# Editing a minibinder against a Jeongeupia phage tail assembly protein

The target was a phage tail assembly protein from Jeongeupia.

Target sequence: MNEAMDMHADQSPLEALIDELDNLSIDANGRLNLALNTPLEDEDGNPVSVLVFRRDPCAGDLRDAKVQNLIAGKADDVLALLGRLCGLPLPRIRKLDLGDMATASLVIGCFFVPGRRTGKK

Starting binder sequence: MSLFEVLLEQHRIFMKFVKKVRKKVSEEEFEEIVEEAKEKLKEAVEELEDDDEEDKRKIEFLAKLYFALLDYYREKMKEEREEEEEEEEEN

Here is the predicted structure of the unmutated complex.
């Protein structure tokens, strides 16, 4: 495959995260996967060892979640956002170990870094 | 520090907290570790070198997410201690 590599004006912060952290990857469907340090269980008791982010958070997700509530907020607001992005109910997300929660939060924070969008300094 | 570097530093600070509390620690030691993490997160926010207000809001947003998680874990540990005390009193 002969490809022009000069098209990459910026590496997104998410792409930089994947390079930096061993437990983040992109799957065959192009979705971000977080390999869990401590697996969760689904409703049937089967292990869930990977969180799959179904889509990037967008400004609408934060506006609907009310950024003010997150700023004032309790961990449940953070965990609820994470659940919406991964398609998991809040009780399952609450069982994440703290390190996995921290990495997931970093992913969320990076979706709002300017490298994802054209334009600011 | 750049925006990306500050975000990674915040994550690194929080992961040090996680490693310190993984072992059994006293309630006093736990509170010291929590307050140290909060102070370091506040300091990390100030290391951003650009003046972009959106960048400042983004690193402050991550710091608030981590503060919420610190408070969450504090309450979780408090509940675990209370459960242990109730079991001892029943004997």
């Amino acid at each position: 495959m002969n490809e022009a590599m000069d098209m990459h004006a910026d590496q997104s912060p998410l792409e930089a995260l994947i390079d930096e952290l061993d437990n983040l990857s992109i799957d065959a469907n192009g979705r971000l996967n977080l390999a869990l340090n401590t697996p969760l269980e689904d409703e049937d008791g089967n292990p869930v060892s990977v969180l799959v982010f179904r889509r990037d958070p967008c400004a609408g997700d934060l506006r609907d979640a009310k950024v003010q509530n997150l700023i004032a907020g309790k961990a449940d607001d953070v965990l609820a956002l994470l659940g919406r992005l991964c398609g998991l109910p809040l009780p399952r997300i609450r069982k994440l170990d703290l390190g996995d929660m921290a990495t997931a939060s970093l992913v969320i924070g990076c979706f709002f870094v300017p490298g994802r969008r054209t334009g600011k300094k | 520090m750049s925006l990306f570097e500050v975000l990674l530093e915040q994550h690194r600070i929080f992961m040090k907290f996680v490693k310190k509390v993984r072992k059994k620690v006293s309630e006093e030691e736990f509170e010291e570790i929590v307050e140290e993490a909060k102070e370091k997160l506040k300091e990390a926010v100030e290391e951003l070198e650009d003046d972009d207000e959106e960048d400042k809001r983004k690193i402050e947003f991550l710091a608030k997410l981590y503060f919420a998680l610190l408070d969450y874990y504090r309450e979780k540990m408090k509940e675990e201690r209370e459960e242990e005390e109730e079991e001892e009193e029943e004997n």

Every structure and binding outcome described here was predicted by computation, not measured.

## Round 1: F14M/Y66N

Binder F14 lay against target L98 and A102, while Y66 touched A102 and S105 and hydrogen-bonded to the A102 backbone. In prediction, F14M/Y66N roughly matched the starting design, which remained the incumbent. M14 kept A102, N66 only grazed S105, and binder L69 gained A102. The tyrosine's hydrogen bond appeared dispensable, at least in this pairing.

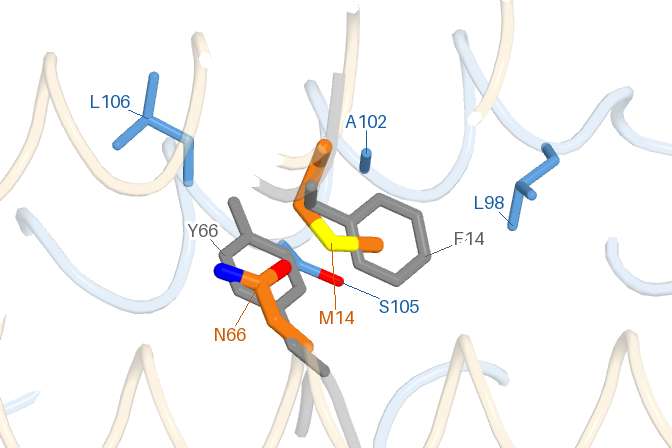
Y66N and F14M near target L98, A102, S105 and L106, with old side chains gray, new ones orange and target residues blue. Throughout, dashed lines are the polar contacts of just the one model drawn; some don't hold up in repeat predictions, and the text doesn't count them.

## Round 2: F4Y/M15L/Y66F/L69K

Binder F4 touched target P13 and A16, M15 touched G99, Y66 bonded to A102, and L69 met M101. The edits greatly weakened predicted binding. No reliable pose emerged, so contacts could not explain the loss, although placing a charged lysine against hydrophobic M101 was a plausible cost.

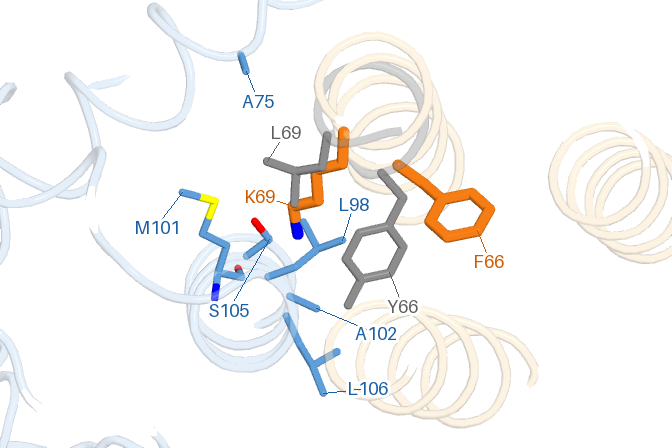
L69K and Y66F, laid onto the incumbent's pose, near target M101, A102 and S105.

## Round 3: F4M/L8M/L62V/L69Q

Consider these edits, made where binder F4 met target P13 and A16, L8 met E20, L62 met S105 and L106, and L69 met M101. They worsened modelled binding sharply. Both methionines added target L17, and Q69 hydrogen-bonded to A102 and S105, but V62 touched only G109 and binder Y66 lost its backbone bond. The new polar contacts may not have repaid the loss of leucine packing.

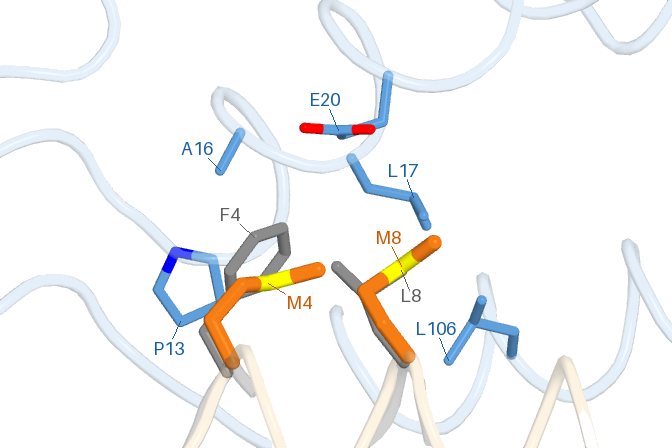
F4M and L8M near target P13, A16, L17 and E20.

## Round 4: F4N/Y66V

The binder rings replaced here rested on target P13 and A16 (F4) and on A102 and S105 (Y66). The pair was predicted to underperform the incumbent. N4 kept A16 and bonded to the target Q11 backbone, V66 had no stable contact, and the pose shifted. Removing both rings probably loosened the binder's seating.

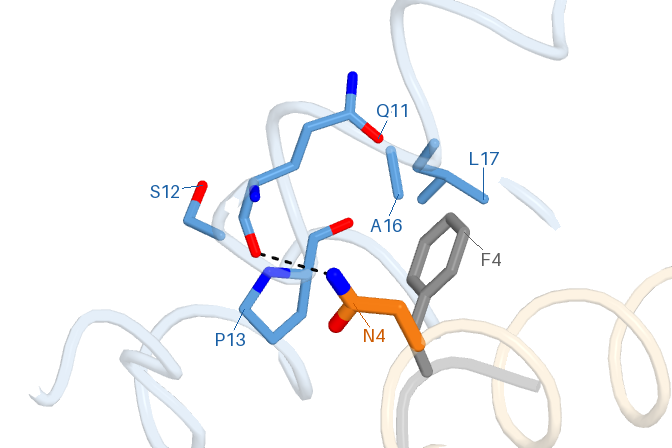
F4N near target Q11, P13 and A16.

## Round 5: K58V/L65M

In the binder's third helix, K58 bonded to the target F112 backbone and touched F112, V113 and P114, while L65 met V78 and S105. K58V/L65M strengthened predicted binding and became the incumbent. V58 retained F112 and V113 without the bond, and M65 added I108. Valine may have suited its hydrophobic neighbours, and flexible methionine may have reached farther, but neither edit was tested alone.

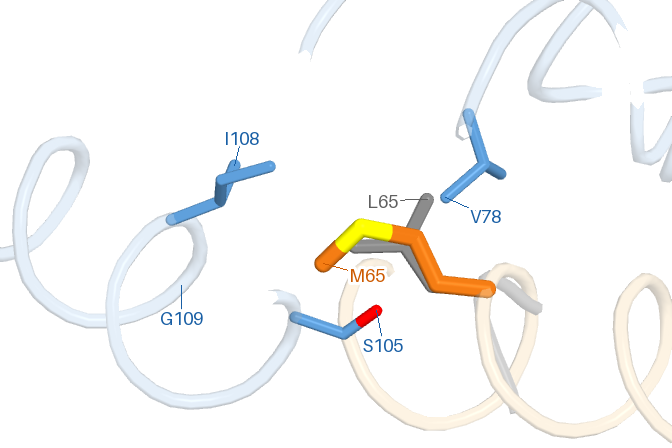
L65M near target V78, S105 and I108.

## Round 6: F4I/L62P

Binder F4 now touched target A16 and L17, and L62 covered S105 and L106. Modelled binding became far worse with F4I/L62P. I4 added P13, but P62 kept only L106, and binder Y66 lost its A102 bond and S105 contact. Proline, which cannot donate a backbone hydrogen bond, probably disturbed the third helix.

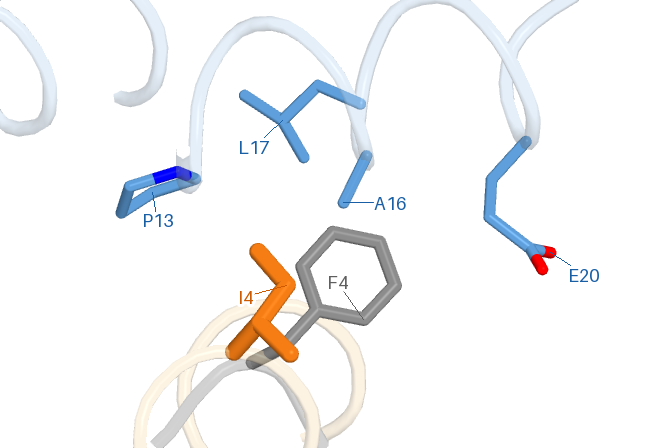
F4I near target P13, A16 and L17.

## Round 7: L8I/F61M/M65I/L69W

Binder L8 touched target E20, F61 touched F112, M65 spanned V78, S105 and I108, and L69 met M101. This set underperformed the incumbent in prediction. I8 kept E20, M61 added V67 and I71, and W69 added A75, V78, L79 and a bond to S105, while I65 retained only V78. The wider reach perhaps failed to offset lost packing at 65, or isoleucine's weaker helix preference.

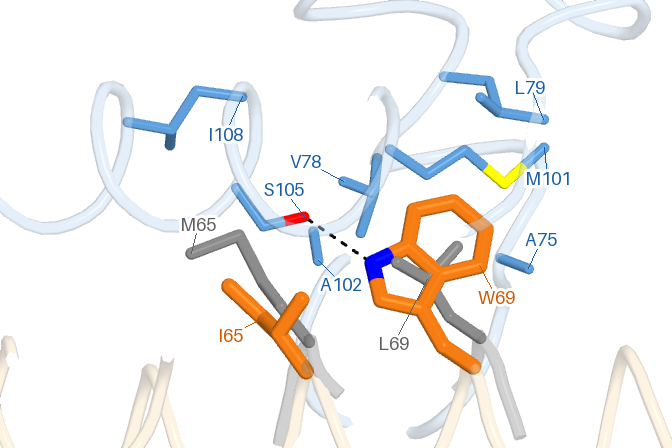
L69W and M65I near target A75, V78, L79, M101 and S105.

## Round 8: L7Y/L69F

Binder L7 only brushed target L106, C110 and V113, while L69 rested on M101. L7Y/L69F severely weakened computed binding. Y7 bonded to the target G109 backbone and F69 added A75, V78 and S105, but the pose moved and binder L62 left S105 and L106. The rings may have made room for themselves by displacing existing contacts.

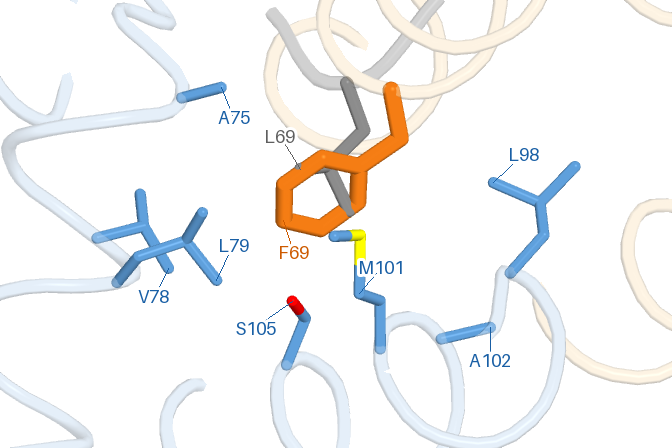
L69F near target A75, V78, M101 and S105.

## Round 9: F4Y/F17V/E54F/K76F

Consider this scattered set: binder F4 touched target A16 and L17, F17 touched L98, E54 touched P114, and K76 had no steady partner. Predicted binding worsened greatly. Y4 traded L17 for P13, the other new residues made no lasting contact, and binder Y66 lost its A102 bond. Thinner packing at both ends of the interface was a possible cause.

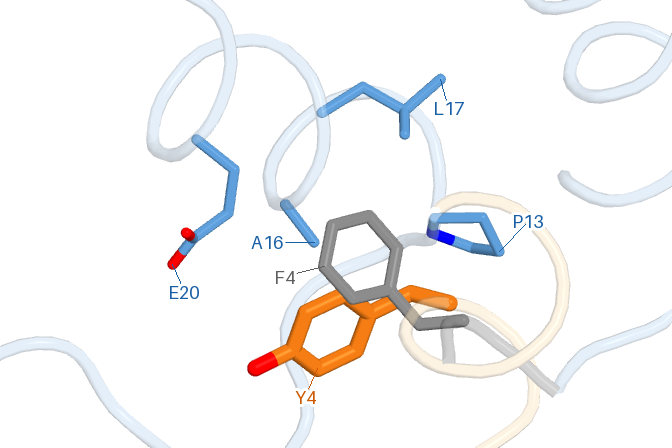
F4Y near target P13, A16 and L17.

## Round 10: F4W/L7M/K64N/A68G

Binder F4 lay on target A16 and L17, and A68 on K74. L7 merely grazed L106, C110 and V113, as K64 did I71 and G73. The set was predicted to outperform the incumbent and replaced it.

W4 covered target P13, A16 and E20, and M7 settled against L106, G109 and C110. N64 bonded to the I71 backbone and touched A72, while G68 only skimmed G73 and A75. Binder L3 also gained P13, and L8 gained L17 and L21. Closer seating of the first helix and the new bond probably helped, although the credit belonged to the whole set.

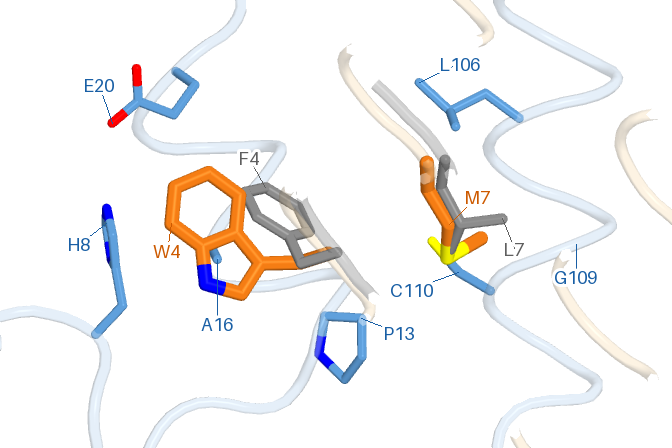
F4W and L7M near target P13, A16, E20, L106, G109 and C110.

## Round 11: E54K/F61E

Binder E54 touched target P114, and F61 now sat among L70, I71, I108, G109 and F112. E54K/F61E weakened modelled binding. K54 kept P114, but E61 held only F112, and binder N64 lost its bond and packing. A carboxylate was probably a poor substitute for a ring in this hydrophobic patch.

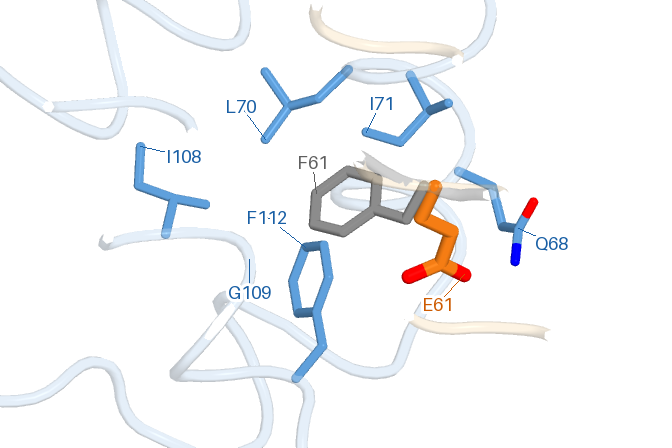
F61E near target L70, I71, I108 and F112.

## Round 12: W4F/N64K

Consider reverting binder W4, which covered target P13, A16 and E20, together with N64, which bonded to I71. Predicted binding worsened. F4 met A16 and L17, K64 touched only L70, and binder L3 and L8 lost their recent gains. This suggested that the larger ring, the asparagine bond or both had been useful.

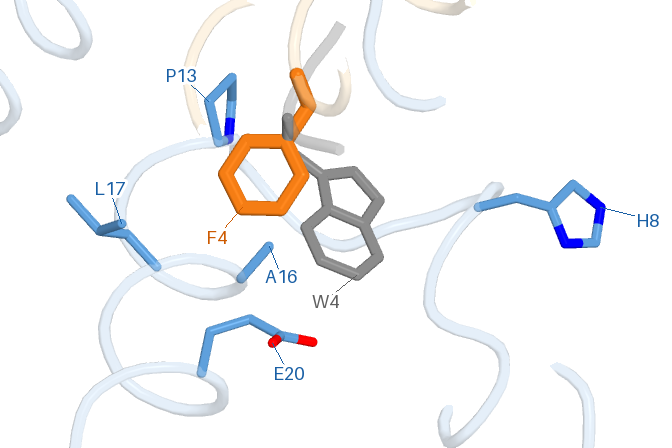
W4F near target P13, A16, L17 and E20.

## Round 13: L3I/E54D/L62Y/Y66I

Binder L3 touched target P13 and V113, E54 touched P114, L62 met S105 and L106, and Y66 bonded to A102. The variant fell far short of the incumbent in prediction. Y62 kept the leucine's partners, but I3 lost P13, D54 scarcely reached P114, and I66 had no stable contact. Binder H11 also lost its hydrogen bond to target T103, so several losses may have accumulated.

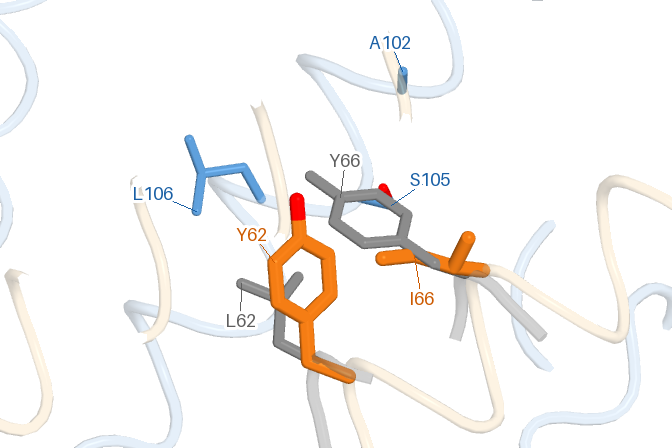
L62Y and Y66I near target A102, S105 and L106.

## Round 14: L3V/Y66N/F67I/E88D

Binder L3 bridged target P13 and V113, and Y66 held A102, whereas F67 and E88 had no steady target partners. The edits greatly weakened computed binding. V3 only grazed V113, N66 only grazed S105, I67 and D88 stayed unengaged, and binder H11 lost its T103 bond. Since Y66N had been tolerated in round 1, the other edits or the changed background may have been responsible.

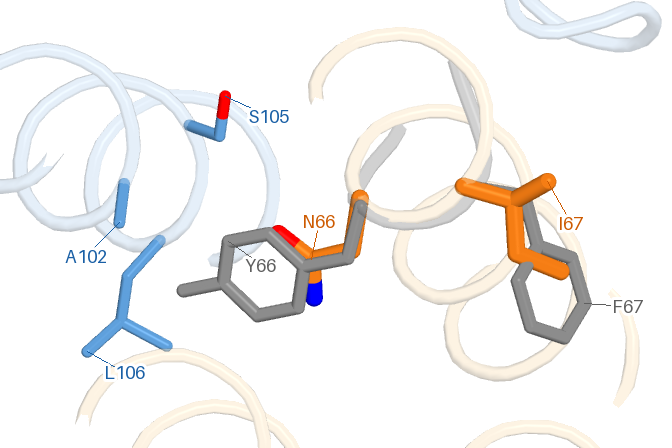
Y66N and F67I with target A102, S105 and L106.

## Round 15: M7F/E54I/D55I/F61V

Binder M7 lay on target L106, G109 and C110, E54 touched P114, D55 brushed it, and F61 filled the patch around I71 and I108. Predicted binding became much worse with these edits. F7 kept only L106, V61 only I71, I54 grazed P114, and I55 made no lasting contact. Valine was probably too small for its site, and phenylalanine perhaps too rigid at 7.

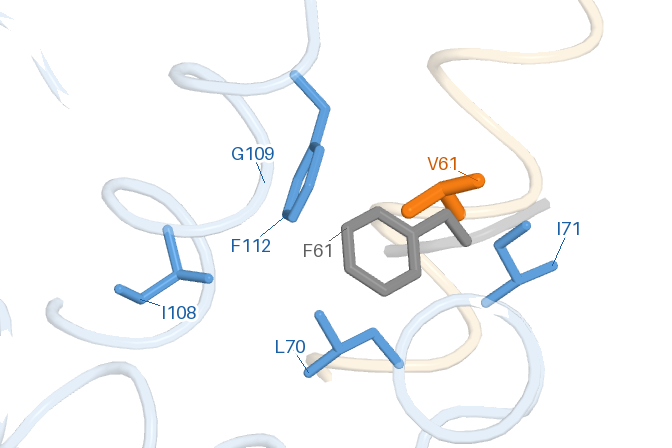
F61V near target L70, I71, I108 and F112.

## Round 16: M7L/N64K

These reversions replaced binder M7, on target L106, G109 and C110, and N64, on I71 and A72. They were predicted to underperform the incumbent by a wide margin. L7 made only glancing contacts, K64 touched I71 without bonding, and binder M65 lost target I108. Round 12 shared N64K but lost less, hinting that methionine at 7 mattered more than tryptophan at 4.

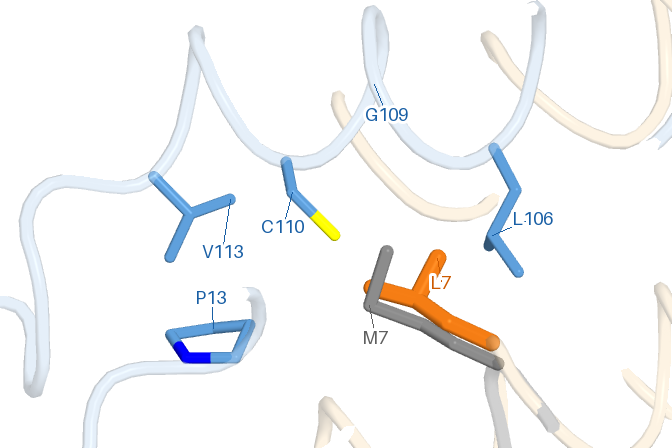
M7L near target P13, L106, G109 and C110.

## Round 17: M7Y/F14M

Binder M7 touched target L106, G109 and C110, and F14 touched L98 and A102. M7Y/F14M sharply weakened modelled binding. Y7 bonded to the backbones of L106, G109 and C110, yet M14 barely reached A102, binder L3 lost P13 and V113, and W4 lost E20. Earlier tolerance of F14M cast suspicion on the tyrosine, whose bulk may have unseated its neighbours.

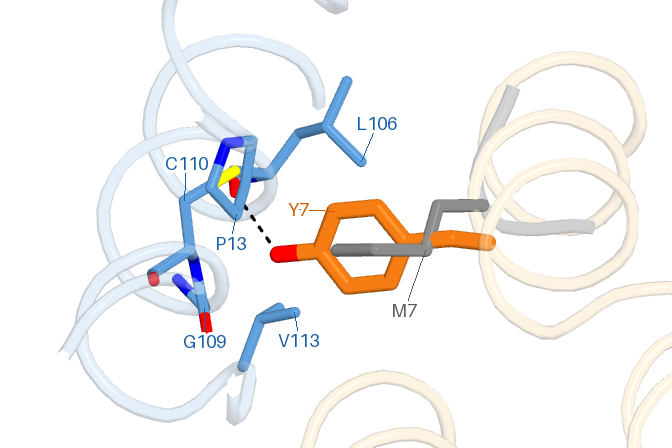
M7Y near target L106, G109, C110 and V113.

## Round 18: V18M/D55N

Consider edits at opposite edges, where binder V18 touched target L98 and D55 brushed P114. They worsened predicted binding. M18 added G99 and N55 grazed V113 and P114, while binder F17 lost L98. Methionine may have crowded its neighbour, but the contacts gave no clear explanation.

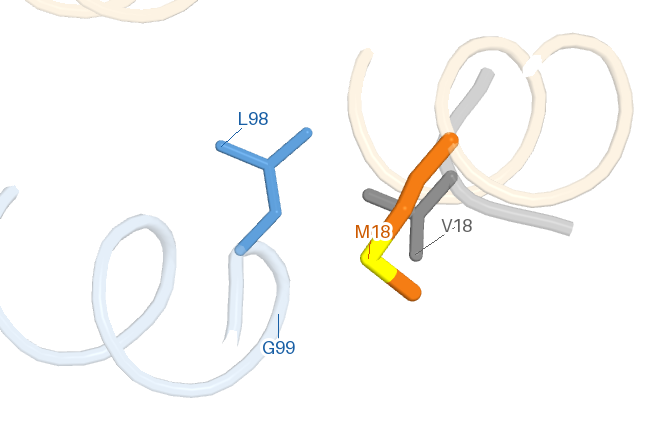
V18M near target L98 and G99.

## Round 19: L8I/V18P

Binder L8 spanned target L17, E20 and L21, and V18 met L98. In prediction, L8I/V18P greatly underperformed the incumbent. I8 lost L21 and P18 kept L98, while binder R12 gained a salt bridge to target E20. Proline probably strained the first helix, a cost that the salt bridge apparently could not repay.

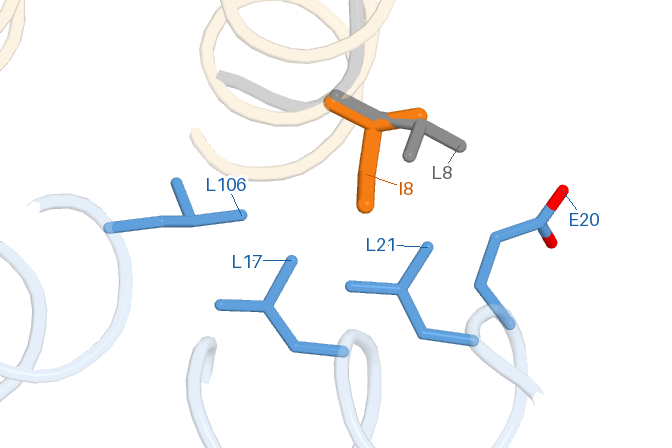
L8I near target L17, E20 and L21.

## The final design

The round 10 incumbent was the best overall. It carried K58V/L65M and F4W/L7M/K64N/A68G, had a confidently modelled interface, and was predicted to be far better than the start.

Final binder sequence: MSLWEVMLEQHRIFMKFVKKVRKKVSEEEFEEIVEEAKEKLKEAVEELEDDDEEDKRVIEFLANMYFGLLDYYREKMKEEREEEEEEEEEN

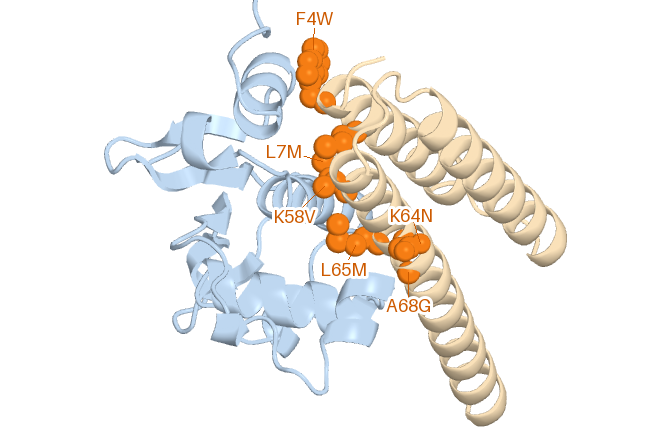
The final complex, with the target pale blue, the binder pale orange and side chains that differ from the start as orange spheres.

## What this target wants from a binder

The predictions favored a largely hydrophobic face built from the binder's first and third helices. On the first, L3, W4 and L8 covered the target between P13 and L21, flexible M7 fitted against L106, G109 and C110, and F14, F17 and V18 gathered around L98. On the third, aromatic F61 filled the target patch of L70, I71, I108 and F112. Aliphatic V58, L62, M65 and L69 continued the face, with Y72 and Y73 at its end.

Binder H11 hydrogen-bonded to target T103, and N64 and Y66 to the backbones of I71 and A102, although the last bond was once lost without evident cost. Extra hydrogen bonds did not by themselves bring better predictions.

The predictions disfavored designs with proline in either helix, rings at binder position 7, smaller or charged residues at 61, or replacements for leucine at 62 and 69. Because edits always came in groups, these preferences remained inferences, but they pointed toward side chains that filled their own sites without dislodging their neighbours.